Student: The target is the tail tube GTA-gp10-like protein from Sphingomonas.

Target sequence: MTKGAEKPGANARGEHRLPLGRKSYILRPSFAAIEAAEEKTGQSLIRLMQLAHSGEMTLRQIGIVAGEMIRAGATDELTASVDDERIGQLAFEAGLPTVMGRLAVALTDAASGGRTAAGEPKAVASDSATAS

Starting minibinder: EEEEEEEEEEKEEELEELEEILEDAEELLKRLKRLIKKNPGSGLLMFIFNHLIKFYFWLKAYIKQFKKSQ

Computed backbone of the complex, before any changes:
């Protein structure tokens, strides 16, 4: 039988992957990324979450929100400097259901207290083990 | 023929991505249920949960239709 970490999906590791074109980016909903996204869009984290859930994010908002989280999750300089408009264009080409869906999950994770300020998951262990 | 093979590969990758999103949404729903249990008076937690559950069922239906088109 399998042992711990048998489902190393994005949420189990706390990584939200966003495939755009031939590249797969990490969305890291850190405090800094969320704050920057709020500042650039003029929308609160909760509002951005609602827009993502309802499929009402504009391409500009998608590019900003995804761009900030991609830069926060970057492990190389090229990724760390991606442009918001470029990300929006790639999101349009990749398909909005997958892009907005991943943003919806990432923003909900952040909005529900699942992340440290650095954007790392607070819990990696099975959530069934903490039932009271 | 090469275009058809490449297009089929892209559809399979997209389906895998959508199913991962659905799994992650399901995990978040479980976590929100626990948080609401600890804080049953929180209107904000209920608000977040209600939005996520609507999204979850929309995505589930979307995936079902996506599979039919394959």
């Amino acid at each position: 039988m399998t042992k711990g970490a048998e489902k190393p999906g994005a949420n189990a590791r706390g990584e939200h992957r966003l495939p755009l074109g031939r590249k797969s980016y990490i969305l890291r909903p850190s405090f800094a990324a969320i704050e920057a996204a709020e500042e650039k869009t003029g929308q609160s984290l909760i509002r951005l979450m609602q827009l993502a859930h309802s499929g009402e994010m504009t391409l500009r908002q998608i590019g900003i929100v995804a761009g900030e989280m991609i830069r926060a999750g970057a492990t190389d300089e090229l990724t760390a400097s991606v442009d918001d408009e470029r990300i929006g264009q790639l999101a349009f080409e990749a398909g909005l259901p997958t892009v907005m869906g991943r943003l919806a999950v990432a923003l909900t994770d952040a909005a529900s207290g699942g992340r440290t300020a650095a954007g790392e998951p607070k819990a990696v262990a099975s959530d069934s083990a903490t039932a009271s | 023929e090469e275009e058809e093979e490449e297009e089929e590969e892209e559809k399979e990758e997209e389906l895998e991505e959508l199913e991962e999103i659905l799994e992650d949404a399901e995990e978040l729903l479980k976590r929100l249920k626990r948080l609401i249990k600890k804080n049953p008076g929180s209107g904000l937690l209920m608000f977040i949960f209600n939005h996520l559950i609507k999204f979850y069922f929309w995505l589930k239906a979307y995936i079902k239709q996506f599979k039919k088109s394959q």

All structures and changes in binding here are predicted, not measured. Does p.Ile21Leu weaken or strengthen the binder's grip?

Tutor: It is predicted to weaken it. In the binder's first helix, Ile21 rests against the target's Thr98, Gly101 and Arg102. Leucine trades the Thr98 contact for target Val105, and binder Leu18 loses its hold on Thr98 too. The side chains are the same size, so isoleucine's branching probably fits this patch better. The starting design remains the parent sequence.

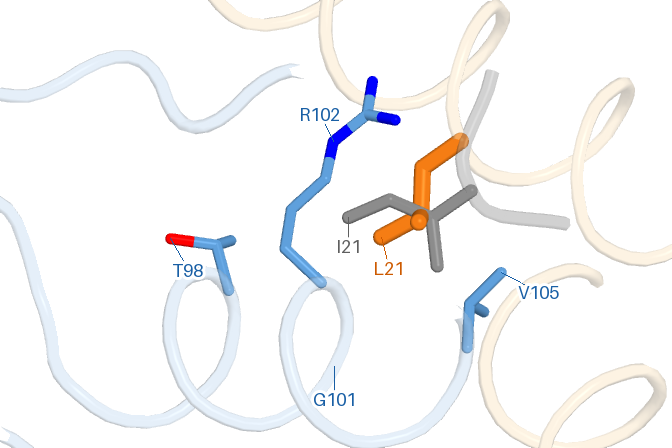
The p.Ile21Leu swap near target Thr98, Gly101, Arg102 and Val105, with the old side chain gray, the new one orange and target residues blue. Here and below, any dashes link polar atoms that lie close in one sampled model; the description keeps to bonds found in a majority of the models.

Student: Is the p.Arg31Glu candidate worth synthesizing if my goal is tighter binding?

Tutor: Probably not; predicted binding looks unchanged. Arg31, in the binder's first helix, forms a salt bridge with target Asp109 and hydrogen bonds to its backbone and to target Ser112. Glutamate gives these up and only grazes target Arg13. New salt bridges, from binder Glu17 to target Arg17 and binder Glu20 to target Arg102, may compensate. The swap is not kept.

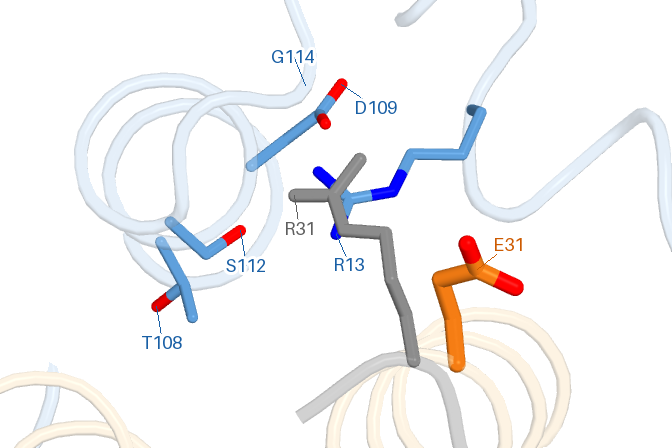
The p.Arg31Glu swap beside target Arg13, Asp109 and Ser112.

Student: Up, down or flat: how does p.Arg34Lys affect binding?

Tutor: Down, in the prediction. Binder Arg34, late in the first helix, just brushes target Asp127, while lysine skims target Val124 and Ser128. The positive charge is preserved, and such faint contacts don't explain the decline.

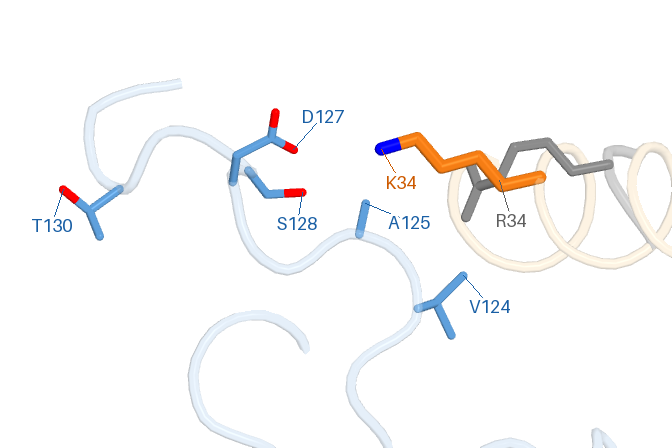
The p.Arg34Lys swap with target Val124, Asp127 and Ser128.

Student: If p.Leu35Gln is made, would you call the result a stronger or weaker binder?

Tutor: Stronger, as modelled. Near the end of the binder's first helix, Leu35 hardly reaches target Ser112. Glutamine forms a hydrogen bond to that residue's backbone, which a hydrocarbon side chain cannot do, and this plausibly accounts for the gain. This candidate becomes the parent sequence.

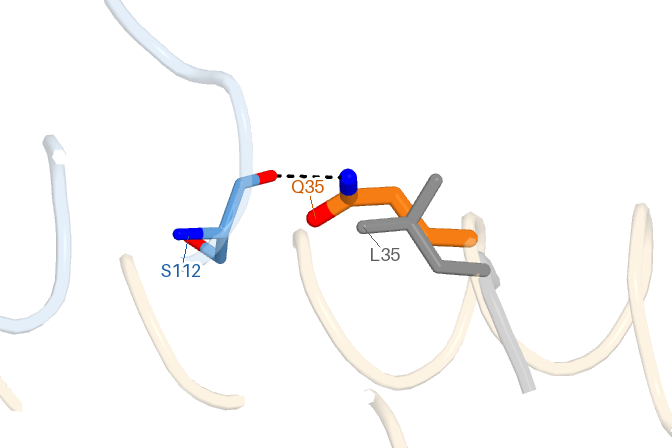
The p.Leu35Gln swap next to target Ser112.

Student: Is p.Leu52Asn better, worse or the same as the parent sequence for binding?

Tutor: Worse, by prediction. Leu52, in the binder's second helix, nestles against target His53 and Thr108. The smaller, polar asparagine is only loosely in touch with either, and binder Leu32 parts from target Ser112. The likely cost is a less well filled interface.

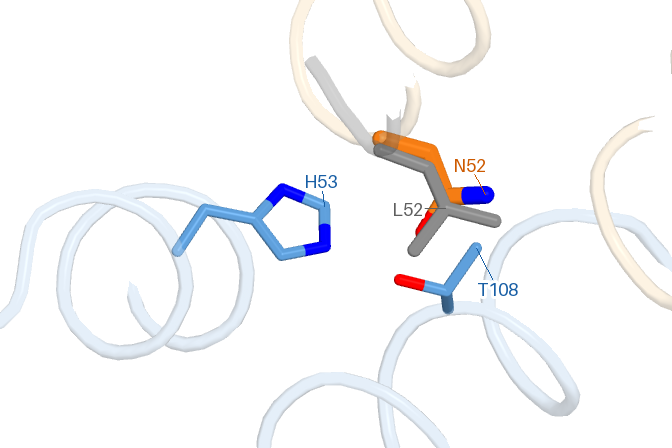
The p.Leu52Asn swap with target His53 and Thr108.

Student: Is p.Gln35His likely to make the binder stickier toward the target?

Tutor: No, it is expected to be less sticky. Histidine keeps the hydrogen bond from the first helix to the backbone of target Ser112. One turn away, however, binder Arg31 loses its hydrogen bonds to target Asp109 and Ser112, and binder Glu14 also leaves target Thr98. Perhaps the rigid ring is harder to accommodate than flexible glutamine, which stays.

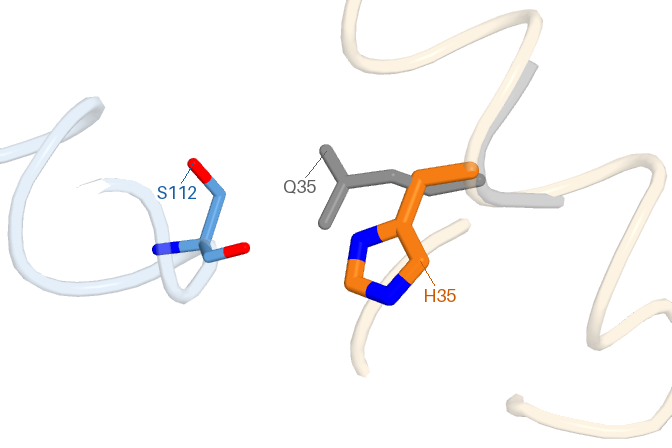
The p.Gln35His swap next to target Ser112.

Student: Does p.Leu52Val loosen or tighten the grip?

Tutor: It loosens the predicted grip. From the binder's second helix, valine still meets target Thr108 but lacks leucine's contact with target His53. Since valine is hydrophobic, greasiness alone seems insufficient here. Like asparagine, it may be too small for the space.

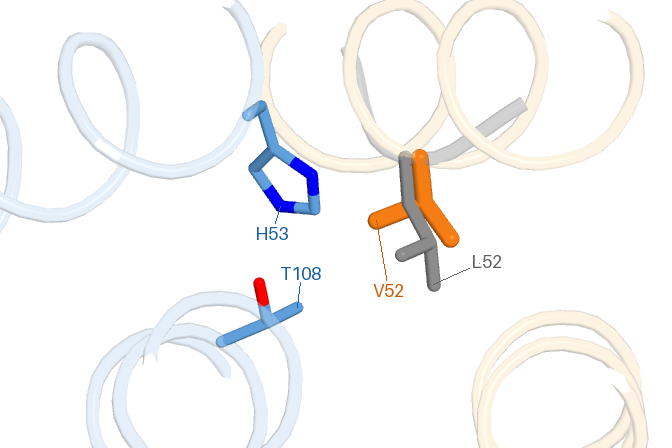
The p.Leu52Val swap with target His53 and Thr108.

Student: For tighter binding, is the p.Ile48Ser candidate worth making?

Tutor: No, it is predicted to bind far worse. Ile48, in the binder's second helix, sits among target Ile46, Met49, Ala111 and Ser112, a largely hydrophobic patch spanning neighboring helices. Serine retains only Met49. Binder Leu32 and Phe55 also lose touch with target Ser112 and Ala104, respectively. A small polar residue probably leaves a hollow in the core of the interface.

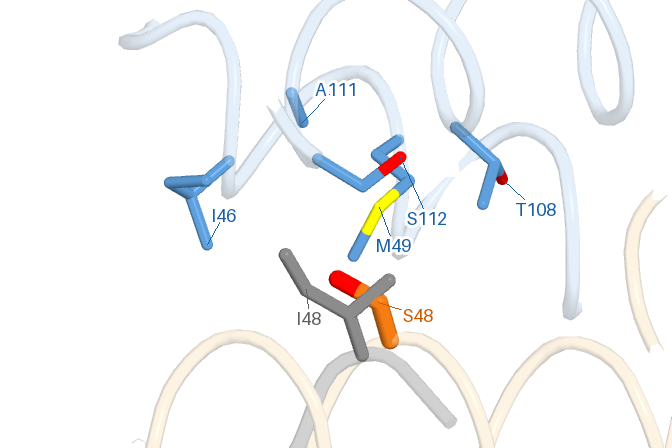
The p.Ile48Ser swap among target Ile46, Met49, Ala111 and Ser112.

Student: Does binding go up, go down or stay flat with p.Leu18Ile?

Tutor: Computed binding goes down. Leu18, in the binder's first helix, lies against target Thr98, whereas isoleucine scarcely reaches it, and binder Glu14 loses that contact as well. Branching closer to the backbone seems to suit this spot poorly, the reverse of the preference at binder position 21.

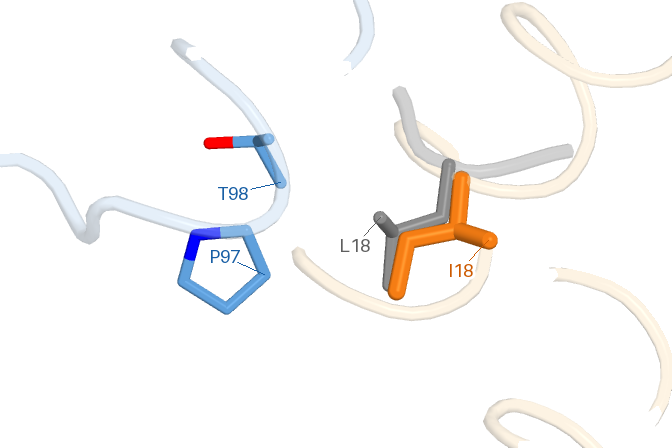
The p.Leu18Ile swap near target Pro97 and Thr98.

Student: Would p.Tyr62Phe give a stronger or weaker binder?

Tutor: Neither; the prediction is comparable to before. Late in the binder's second helix, either ring leans on target Pro97. Aromatic rings often pair well with proline, and the hydroxyl appears to add little. The parent sequence keeps tyrosine.

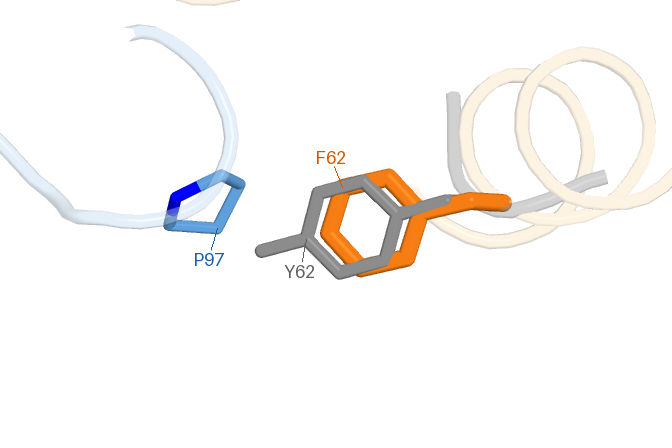
The p.Tyr62Phe swap beside target Pro97.

Student: How does p.His51Ser compare with the parent sequence: better, worse or the same?

Tutor: Better, in predicted binding. His51, in the binder's second helix, presses against target Gln50 and His53. Serine replaces that packing with hydrogen bonds to His53, from both its side chain and its backbone. Elsewhere, binder Asp24 gains contact with target Val105, while binder Glu14 loses target Thr98. The smaller residue may let the target's histidine settle where it can hydrogen bond. The swap joins Gln35 in the parent sequence.

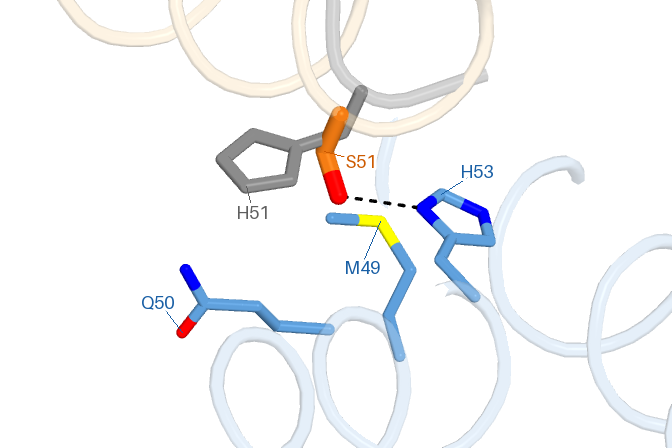
The p.His51Ser swap with target Met49, Gln50 and His53.

Student: Should I expect p.Glu23Gln to make the binder stickier?

Tutor: No, expect binding to be unchanged. At this position in the binder's first helix, neither residue has a lasting contact with the target, so removing the charge probably matters little. Glutamate stays.

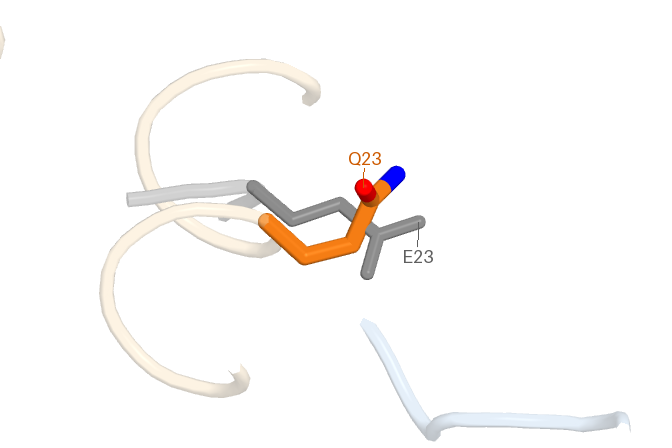
The p.Glu23Gln swap, with no target residue close enough to be drawn.

Student: Does p.Glu27Gly weaken or strengthen the hold on the target?

Tutor: Neither, the modelled hold is essentially unchanged. Binder Glu27, in the first helix, touches target Asn11, and glycine makes no persistent contact. That interaction looks dispensable, though glycine is generally a poor choice within a helix. The swap is left behind.

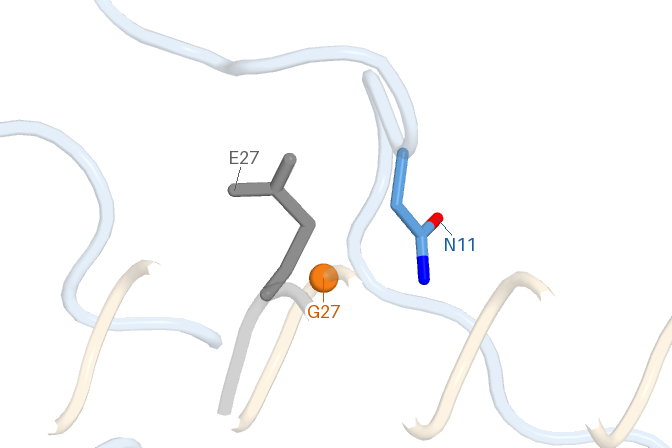
The p.Glu27Gly swap near target Asn11.

Student: Is p.Glu20Asp worth synthesizing to gain affinity?

Tutor: Probably not; computed affinity looks about the same. From the binder's first helix, Glu20 meets target Lys7 and forms salt bridges with target Arg17 and Arg102. The shorter aspartate merely brushes Arg102, and binder Glu17 loses its bridge to target Arg17. Exposed charge pairs compete with water, which may be why losing them costs so little. The parent sequence stands.

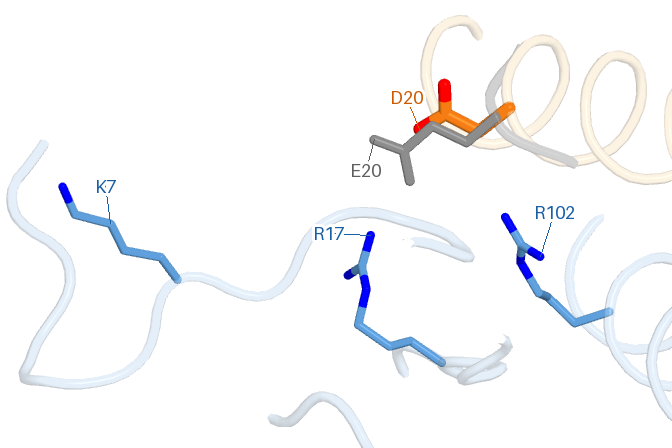
The p.Glu20Asp swap with target Lys7, Arg17 and Arg102.

Student: Up, down or flat for p.Leu44Arg?

Tutor: Flat, as predicted. Leu44, early in the binder's second helix, contacts target Ile46. Arginine preserves that contact, presumably through its hydrocarbon stem, and adds a hydrogen bond to the backbone of target Ala111. The cost of drawing a charged group out of water may cancel the benefit. Leucine stays.

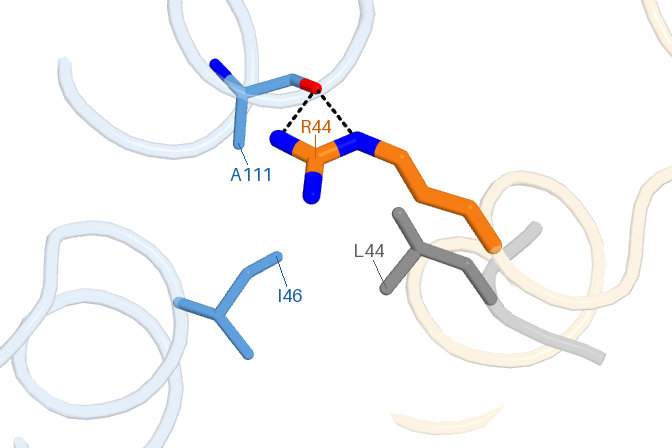
The p.Leu44Arg swap beside target Ile46 and Ala111.

Student: With Ser51 now in the binder, would you call a p.Tyr62Phe candidate stronger or weaker?

Tutor: Neither; modelled binding is again comparable. Phenylalanine on the second helix covers target Pro97 as tyrosine does, which supports the idea that the ring supplies the contact. The swap is not adopted.

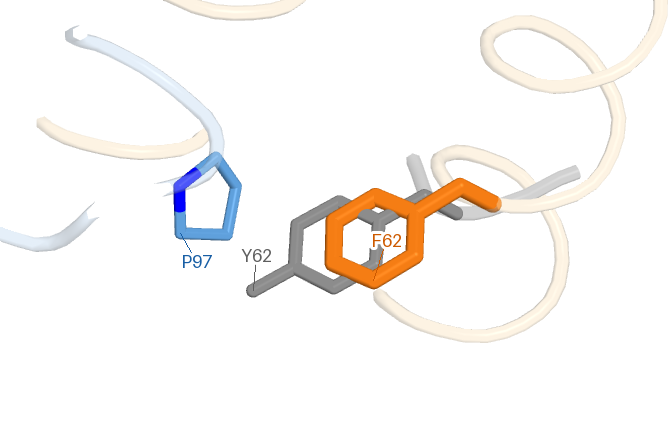
The p.Tyr62Phe swap with target Pro97.

Student: Is p.Glu17Tyr better, worse or the same for binding?

Tutor: The same, in the prediction. Binder Glu17, in the first helix, forms salt bridges with target Arg17 and Arg102 and lies against target Pro19 and Thr98. Tyrosine contacts those same residues, with hydrogen bonds to the Arg17 backbone and to Arg102 in place of the bridges. Nearby, binder Leu18 loses target Pro97 while binder Trp58 gains it. It looks like an even exchange, and glutamate is retained.

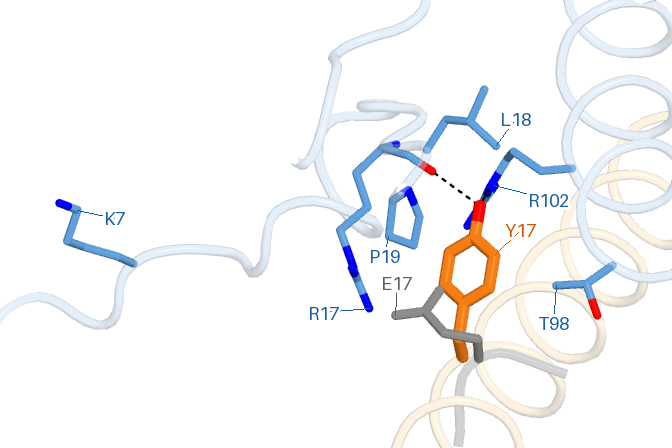
The p.Glu17Tyr swap among target Arg17, Pro19, Thr98 and Arg102.

Student: Is p.Leu52His likely to give a stickier binder?

Tutor: No, predicted binding is unchanged. Histidine on the second helix keeps leucine's contact with target Thr108 but not with target His53. Valine loses that contact too and fares worse, so His53 alone cannot explain the pattern. Histidine's bulk may fill space that valine and asparagine cannot, although those candidates also lack binder Ser51. Leucine stays.

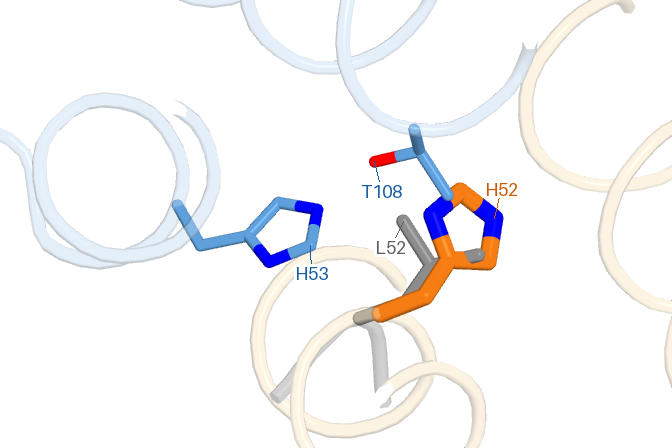
The p.Leu52His swap with target His53 and Thr108.

Student: Does p.Glu23Asp weaken or strengthen the grip?

Tutor: Neither, the computed grip is much the same. Neither acid engages the target steadily from this spot in the binder's first helix, so length seems to matter as little as charge. The swap is not carried forward.

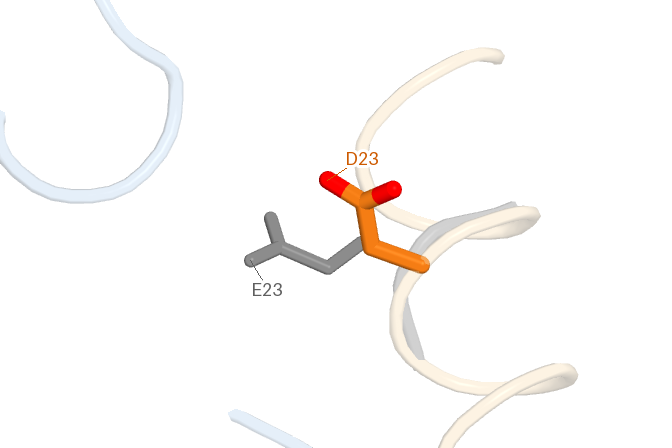
The p.Glu23Asp swap, with no target residue near enough to show.

Student: Which design is best overall?

Tutor: The one carrying p.Leu35Gln and p.His51Ser. It is predicted to bind far better than the starting design, and its interface is modelled with confidence.

Final sequence: EEEEEEEEEEKEEELEELEEILEDAEELLKRLKRQIKKNPGSGLLMFIFNSLIKFYFWLKAYIKQFKKSQ

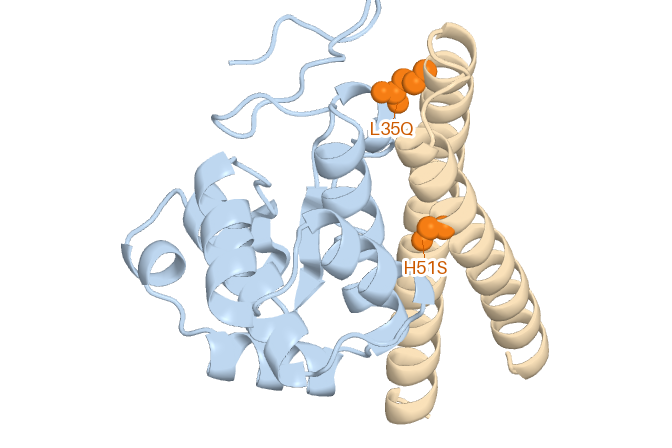
The whole final complex, with the target pale blue, the binder pale orange and the side chains from p.Leu35Gln and p.His51Ser as orange spheres.

Student: What does this target want from a binder?

Tutor: The predictions favor a well filled hydrophobic core. On the binder's second helix, that means a large nonpolar residue like Ile48 facing target Ile46, Met49 and Ala111, and enough bulk at position 52, leucine or histidine, against target Thr108. On the first helix, shape matters: Leu18 and Ile21, beside target Thr98, are each preferred to the isomer. Binder Leu28, Phe47 and Phe55 also line the interface, though no swap tests them.

Around that core, the predictions favor neutral hydrogen bonding residues: glutamine at binder position 35 for the backbone of target Ser112, and serine at 51 for target His53. Either tyrosine or phenylalanine serves at binder position 62, and positions 17, 20, 23, 27, 31 and 44 tolerate the swaps considered without improving, so an added hydrogen bond or a lost salt bridge need not shift predicted binding. The binder changes to avoid are lysine at 34, histidine at 35, altered branching at 18 or 21, a smaller side chain at 52 and, above all, a small polar one at 48.